The site on this Streptomyces antibiotic biosynthesis monooxygenase posed a problem of mixed chemistry. Its largely helical surface interspersed acidic and basic side chains with threonines and small nonpolar patches, so an antibody had to accommodate both charges while compensating for the water it displaced.

Target sequence: MAVFTTVRAQDQSGFSETNARMEDLVKDVPGYLGMEHAQTPGGLGITVSYFRDAEALTEWRTNTEHRAAQKRGRAEWYQSYTLHVAKVERSHGFTREPGPTAG

Starting antibody Fv: VH: EVQLVESGGGLVQPGGSLRLSCAASGFTFSDRRMTWVRQAPGKGLEWVSVIDHRGDTNYADSVKGRFTISRHNSKNTLFLQMNSLRAEDTAVYYCARLDSNVSNLVWGQGTTVTVSS VL: DIQMTQSPSSLSASVGDRVTITCRASQSISFFLNWYQQKPGKAPKLLIFAASILNTGAPSRFSGSGSGTDFTLTISSLQPEDFATYYCQQPQQGGRTTFGQGTKLEIK

In silico complex, binder last:
Amino acid sequence: MAVFTTVRAQDQSGFSETNARMEDLVKDVPGYLGMEHAQTPGGLGITVSYFRDAEALTEWRTNTEHRAAQKRGRAEWYQSYTLHVAKVERSHGFTREPGPTAG
Amino acid sequence: EVQLVESGGGLVQPGGSLRLSCAASGFTFSDRRMTWVRQAPGKGLEWVSVIDHRGDTNYADSVKGRFTISRHNSKNTLFLQMNSLRAEDTAVYYCARLDSNVSNLVWGQGTTVTVSS
Amino acid sequence: DIQMTQSPSSLSASVGDRVTITCRASQSISFFLNWYQQKPGKAPKLLIFAASILNTGAPSRFSGSGSGTDFTLTISSLQPEDFATYYCQQPQQGGRTTFGQGTKLEIK
Repeated sequence: MAVFTTVRAQDQSGFSETNARMEDLVKDVPGYLGMEHAQTPGGLGITVSYFRDAEALTEWRTNTEHRAAQKRGRAEWYQSYTLHVAKVERSHGFTREPGPTAG
Repeated sequence: EVQLVESGGGLVQPGGSLRLSCAASGFTFSDRRMTWVRQAPGKGLEWVSVIDHRGDTNYADSVKGRFTISRHNSKNTLFLQMNSLRAEDTAVYYCARLDSNVSNLVWGQGTTVTVSS
Repeated sequence: DIQMTQSPSSLSASVGDRVTITCRASQSISFFLNWYQQKPGKAPKLLIFAASILNTGAPSRFSGSGSGTDFTLTISSLQPEDFATYYCQQPQQGGRTTFGQGTKLEIK
């Protein structure tokens, strides 16, 4: 997985369209598993992306449109960022089903 | 060497059917999104259909319901089944890998479909 | 679908001229626009991607600019081999893509 943490700069012109394109593009990477994103009104953002293996992550990292978007982000959209790459050793999930039991 | 070679074009009457094939080589076909693009005589390029590595498909409105894109990954082959053909479907049909990473862009040479009585 | 409108539809020019071709998207596409060159009987060839990045092997006389909805392809000094039809293209979500109607560049 990759953990991308950003602090937003003042000018966000073009970010929404670019991010929408990147979210669409990453789905075409063989081995892409999904992503989660959260941000605060104060400009902190965290994106967690999941990939089957390091080769899939490398294909995404080297995608020419993704690299162009990252370059624009360093110039215009981010005050700072960090990137951490980690191997997921275990996963677990929970989903609450809607039902009549609470009612 | 990465290559895409289309076949199956020809002359067909309105209302008829035709199946185009595209043989792929030189890359891992099963990993890649594949696309059909057509060009009517003297006209511009028109996207027709796409199939991704998961098998999910999309179609231009002009062909939706009449054309079916499919793939056979173990044979490295892309298909376009064209039914209920109309005169306006007359075109050169290109098989393409229109990947967002431009180092992976590949076009075939095209196969000609003529719909005429 | 996003409609792509090119201008002009055709253009006559002489070798050595500076030529500009424009492309307008019906809604913002950020900078995700490609330019292709196509010669008769041949498949299209990519010149520019991401609005302004020159593809490997494309001549440096080609340049692109723009973002949002308005984009321009420029040939700084027209060469004999540049007489062709040029298409803009936007990739869209789900692999749905749209081409402009084309601009035919003819020798004067």

All structures were computed, and each effect came from comparing predicted interfaces rather than from measurement. Numbering is sequential along each chain, and residues without a heavy-chain or light-chain label belong to the target. The starting antibody served as the first baseline.

## Heavy-chain H53→L

When heavy-chain H53→L was applied, predicted binding stayed about flat. Leucine rested against D28 as histidine had, suggesting that this contact did not require a ring. Heavy-chain S100 lost its contacts with L25 and N63. The change was not kept.

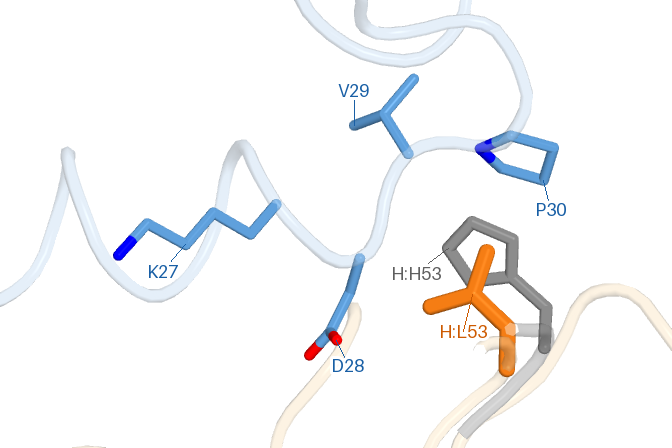
Heavy-chain H53→L near K27, D28 and P30, with the old side chain gray, the new one orange and target residues blue. Dashes in these pictures mark polar contacts in a single prediction; some don't hold up in repeat predictions, and the text doesn't count them.

## Heavy-chain R33→K

The prediction was that heavy-chain R33→K strengthened binding. Lysine preserved the packing and salt bridge with D28, while heavy-chain S100 lost its hydrogen bond to N63, so these contacts did not explain the gain. This mutant became the baseline.

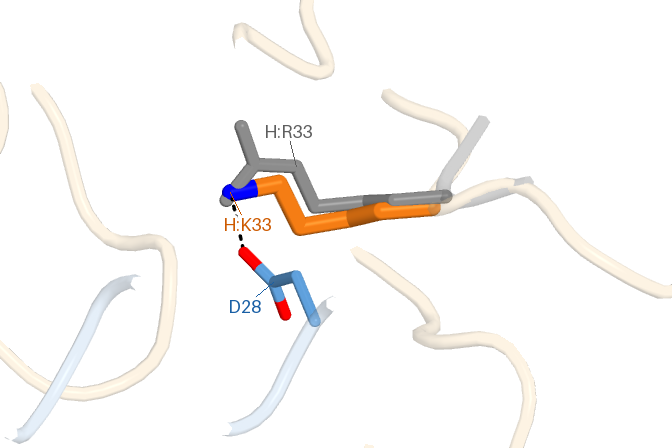
Heavy-chain R33→K beside target D28.

## Light-chain Q93→Y

The computed outcome of light-chain Q93→Y was a loss of binding. Glutamine had lain against D24, whereas tyrosine met R21. New heavy-chain hydrogen bonds to N63 and T64 apparently did not compensate, and glutamine stayed.

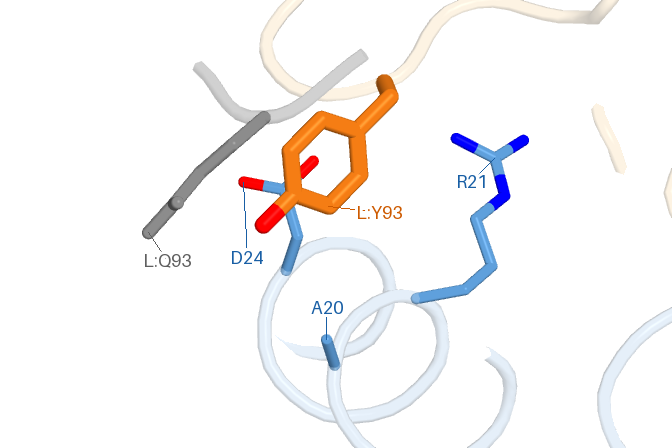
Light-chain Q93→Y with target A20, R21 and D24.

## Light-chain Q93→P

With light-chain Q93→P, modelled binding fell sharply. Proline touched R21 and L25 as well as D24, but light-chain S30 and F32 lost contact with T18, and light-chain P91 traded its packing against R21 for a backbone hydrogen bond. Proline's constrained backbone may have reseated the light chain. The baseline stood.

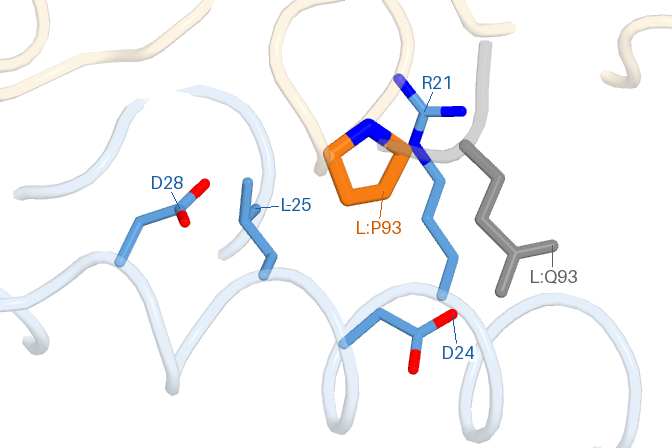
Light-chain Q93→P near R21, D24 and L25, with the old binder laid onto the new pose.

## Heavy-chain R54→K, light-chain S28→K and S30→F

Heavy-chain R54→K with light-chain S28→K and S30→F was expected to weaken binding greatly. Hydrogen bonds vanished at each position: to the K27 backbone, to E17, and to T18 and R72, respectively. Phenylalanine leaned on G14 and E17 instead. The polar losses probably mattered, though no single change could be blamed, and none was kept.

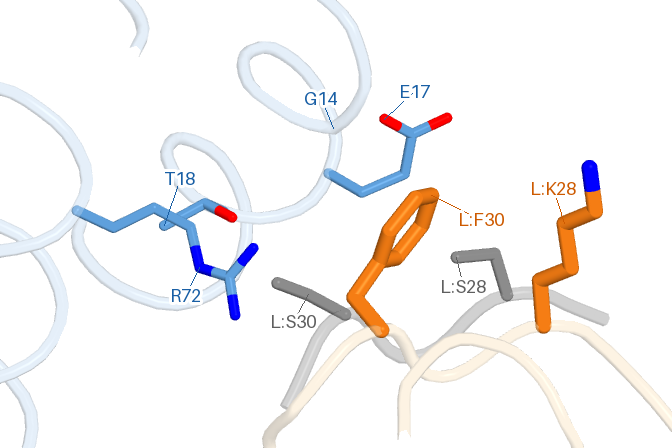
Light-chain S30→F and S28→K with target G14, E17, T18 and R72.

## Light-chain P91→G

The predicted result of light-chain P91→G was a large loss of binding. Proline had pressed against R21, and with glycine the antibody could not be placed reliably. The ring, which was retained, plausibly supplied both contact surface and loop rigidity.

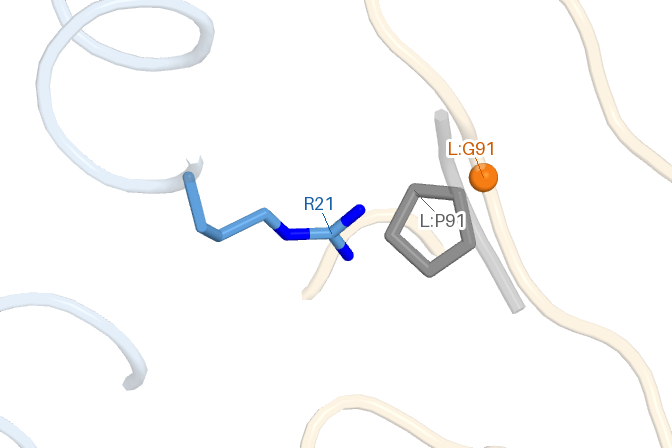
Light-chain P91→G beside target R21.

## Light-chain F32→H, F49→W and Q92→G

When light-chain F32→H, F49→W and Q92→G were applied, predicted binding rose. Histidine kept phenylalanine's packing against T18 and R21, gave up M22, and hydrogen-bonded to T18 and E65. The larger tryptophan, in the framework, covered A68 as well as T64, while glycine, like the glutamine before it, only grazed the target. Better polar pairing and broader coverage may both have helped, but their shares could not be separated. All three changes entered the baseline.

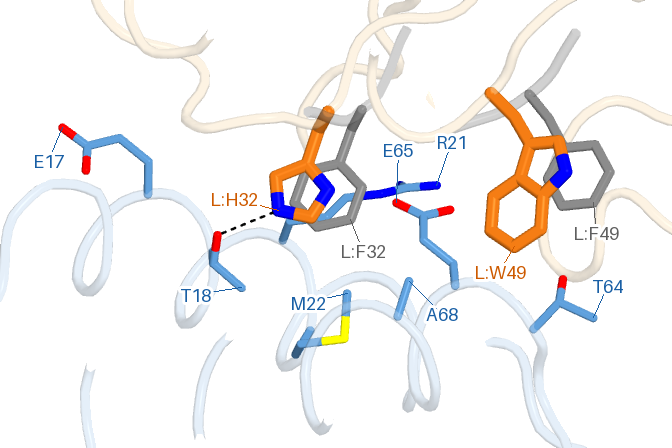
Light-chain F32→H and F49→W with target T18, R21, T64, E65 and A68.

## Heavy-chain S100→N and N101→T, light-chain H32→Y

The expectation was that heavy-chain S100→N and N101→T with light-chain H32→Y weakened binding severely. The serine had barely reached the target, but the asparagine had hydrogen-bonded to T64 and the histidine to T18 and E65. No trustworthy arrangement emerged, leaving disruption of those bonds only a possible cause. The mutant was dropped.

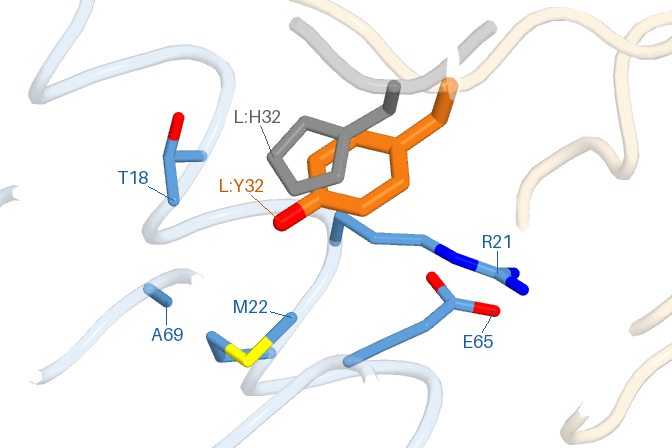
Light-chain H32→Y with target T18, R21, M22 and E65.

## Heavy-chain D99→Q, light-chain G92→K and Q93→Y

The modelled outcome of heavy-chain D99→Q with light-chain G92→K and Q93→Y was a steep loss of binding. The first two positions made little contact before or after, and tyrosine added R21 to the D24 contact. Removing an acid and adding a base near R21 may have been electrostatically costly. The baseline was unchanged.

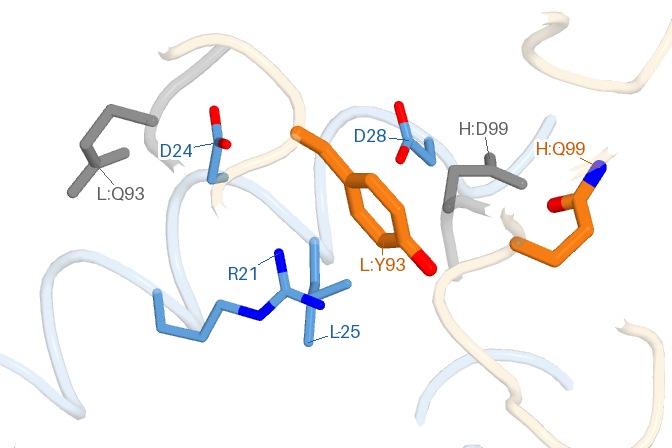
Light-chain Q93→Y and heavy-chain D99→Q near R21, D24, L25 and D28, with the old binder laid onto the new pose.

## Heavy-chain D31→V and K33→R, light-chain I29→T

With heavy-chain D31→V and K33→R and light-chain I29→T, computed binding went down. Valine kept the P30 contact, and threonine, like isoleucine, only brushed E17. Arginine formed salt bridges with D24 as well as D28 but approached the positive R21, while light-chain Q93 left D24. None of these changes was carried forward.

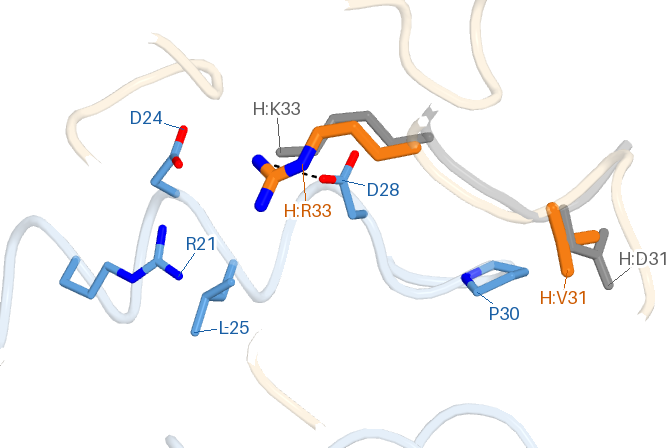
Heavy-chain K33→R and D31→V with target R21, D24, D28 and P30.

## Heavy-chain K33→R

Heavy-chain K33→R alone was predicted to weaken binding, so it could have accounted for the preceding loss. Arginine again added a salt bridge to D24 and came close to R21. Repulsion there may have outweighed the extra pairing, whereas lysine engaged D28 without that conflict. Lysine stayed.

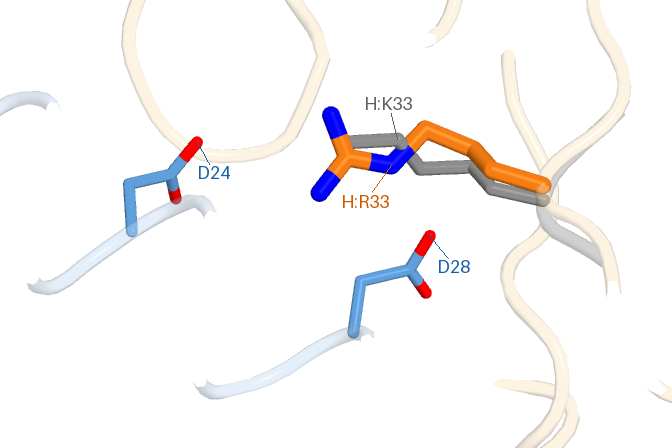
Heavy-chain K33→R with target D24 and D28.

## Heavy-chain D52→N, light-chain F31→W and I53→V

The expected outcome of heavy-chain D52→N with light-chain F31→W and I53→V was weaker binding. Asparagine removed a negative charge beside D28. However, tryptophan kept T18, A69 and R72 while losing A68, valine lost isoleucine's faint touch on A68, and light-chain H32 no longer hydrogen-bonded to E65. These losses may have masked any electrostatic relief, and the baseline held.

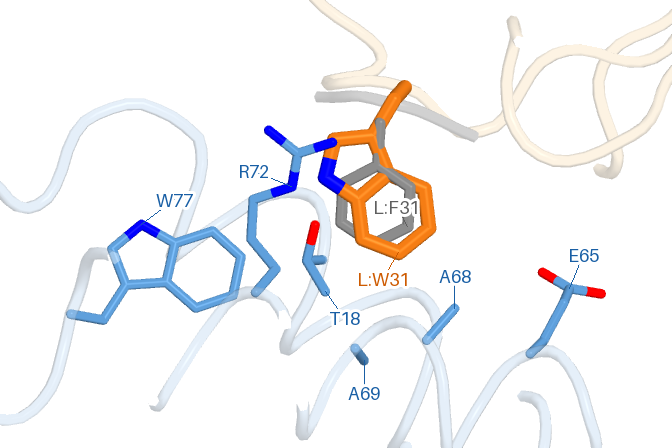
Light-chain F31→W with target T18, A68, A69 and R72.

## Heavy-chain S103→N, light-chain S28→Y and G94→N

When heavy-chain S103→N and light-chain S28→Y and G94→N were introduced, predicted binding hardly moved. The heavy-chain position still only skimmed T64, tyrosine took over serine's contact with E17, and light-chain N94 kept the backbone hydrogen bond to D24. These positions seemed tolerant of the substitutions, which were not adopted.

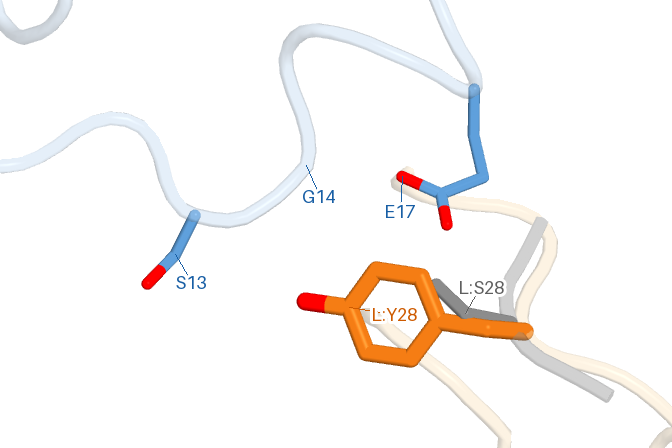
Light-chain S28→Y with target S13, G14 and E17.

## Light-chain I29→H

The prediction was that light-chain I29→H weakened binding drastically. Isoleucine had scarcely reached E17, yet the mutant had no dependable placement on the target. This side chain often supports its loop from within, a role histidine may have filled poorly. Isoleucine remained.

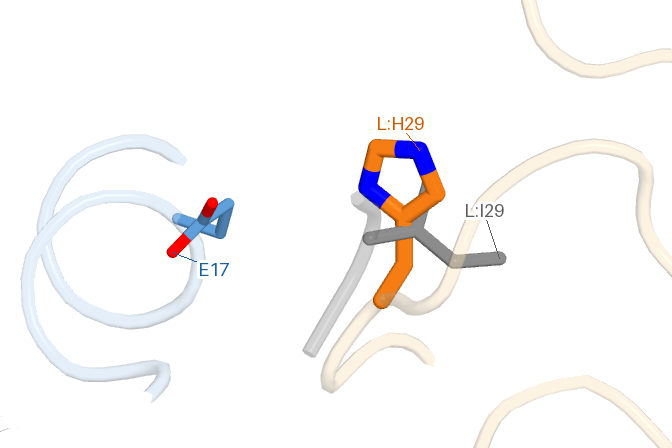
Light-chain I29→H beside target E17.

## Light-chain S30→N, G92→F and Q93→R

The computed result of light-chain S30→N, G92→F and Q93→R was a large loss of binding. Asparagine reproduced serine's contacts with G14 and T18, and phenylalanine's backbone bonded to R21. Arginine, however, loosened the D24 contact, and light-chain F31 lost A69. Bulk at neighbouring loop positions may have disturbed the fit, and the mutant was set aside.

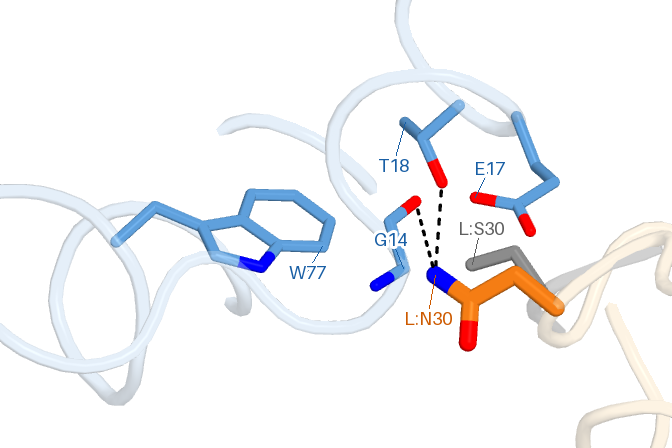
Light-chain S30→N with target G14, E17 and T18.

## Heavy-chain D31→W and K33→I, light-chain Q93→N

With heavy-chain D31→W and K33→I and light-chain Q93→N, modelled binding dropped steeply. The respective contacts with P30, D28 and D24 persisted, but isoleucine could not form lysine's salt bridge. Covering D28 without pairing its charge was a likely cause, though not tested alone. The baseline stood.

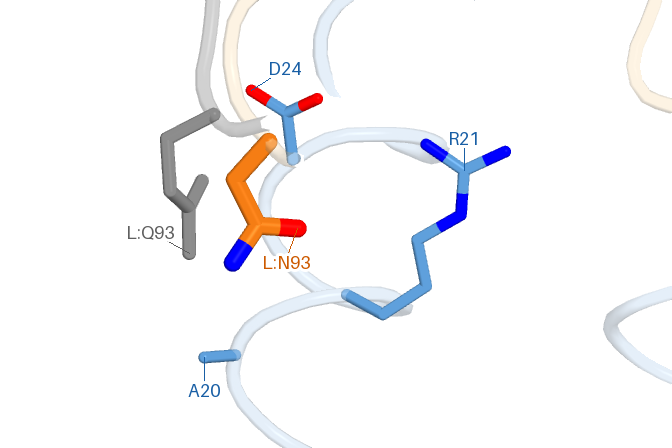
Light-chain Q93→N with target A20, R21 and D24.

## Light-chain S30→D

Light-chain S30→D was expected to weaken binding. Aspartate kept the hydrogen bond to T18 and gained a salt bridge with R72, but the bond to the G14 backbone disappeared, as did that between light-chain H32 and E65. Unlike serine or asparagine, a carboxylate cannot donate a hydrogen bond, which may explain the loss at G14. Serine was retained.

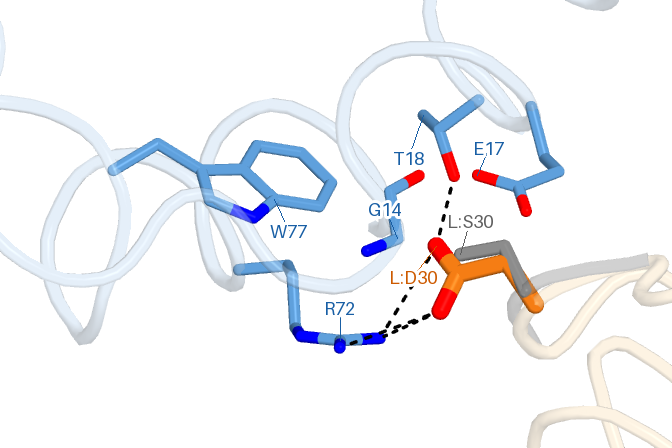
Light-chain S30→D with target G14, T18 and R72.

## What the target favored

The best design combined heavy-chain R33→K with light-chain F32→H, F49→W and Q92→G. Its interface was modelled with confidence, and its predicted binding exceeded that of the starting antibody.

Final sequence: VH: EVQLVESGGGLVQPGGSLRLSCAASGFTFSDRKMTWVRQAPGKGLEWVSVIDHRGDTNYADSVKGRFTISRHNSKNTLFLQMNSLRAEDTAVYYCARLDSNVSNLVWGQGTTVTVSS VL: DIQMTQSPSSLSASVGDRVTITCRASQSISFHLNWYQQKPGKAPKLLIWAASILNTGAPSRFSGSGSGTDFTLTISSLQPEDFATYYCQQPGQGGRTTFGQGTKLEIK

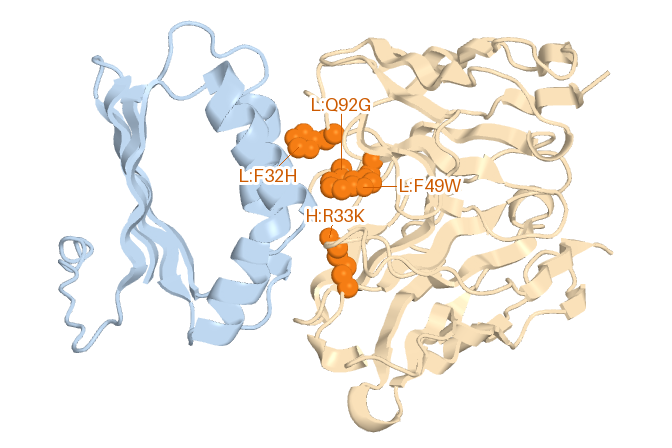
The whole final complex, with the target pale blue, the binder pale orange and side chains that differ from the start as orange spheres.

On the heavy chain, the predictions favored lysine at position 33 opposite D28, over arginine and probably over an uncharged residue. Around it, heavy-chain R32 paired with E59, while heavy-chain R54 and N101 hydrogen-bonded to the K27 backbone and T64, respectively.

On the light chain, they favored a small hydrogen-bond donor at position 30 for G14 and T18, phenylalanine at 31 across T18, A68, A69 and R72, proline at 91 against R21, and glutamine at 93 against D24. Light-chain H32, W49 and G92 were favored as a set, placing a polar ring between T18 and E65 and a broad one over T64 and A68.

The predictions argued against changes likely to reshape loops, such as light-chain I29→H, P91→G and Q93→P, and against extra salt bridges bought with a nearby like charge or a lost hydrogen bond.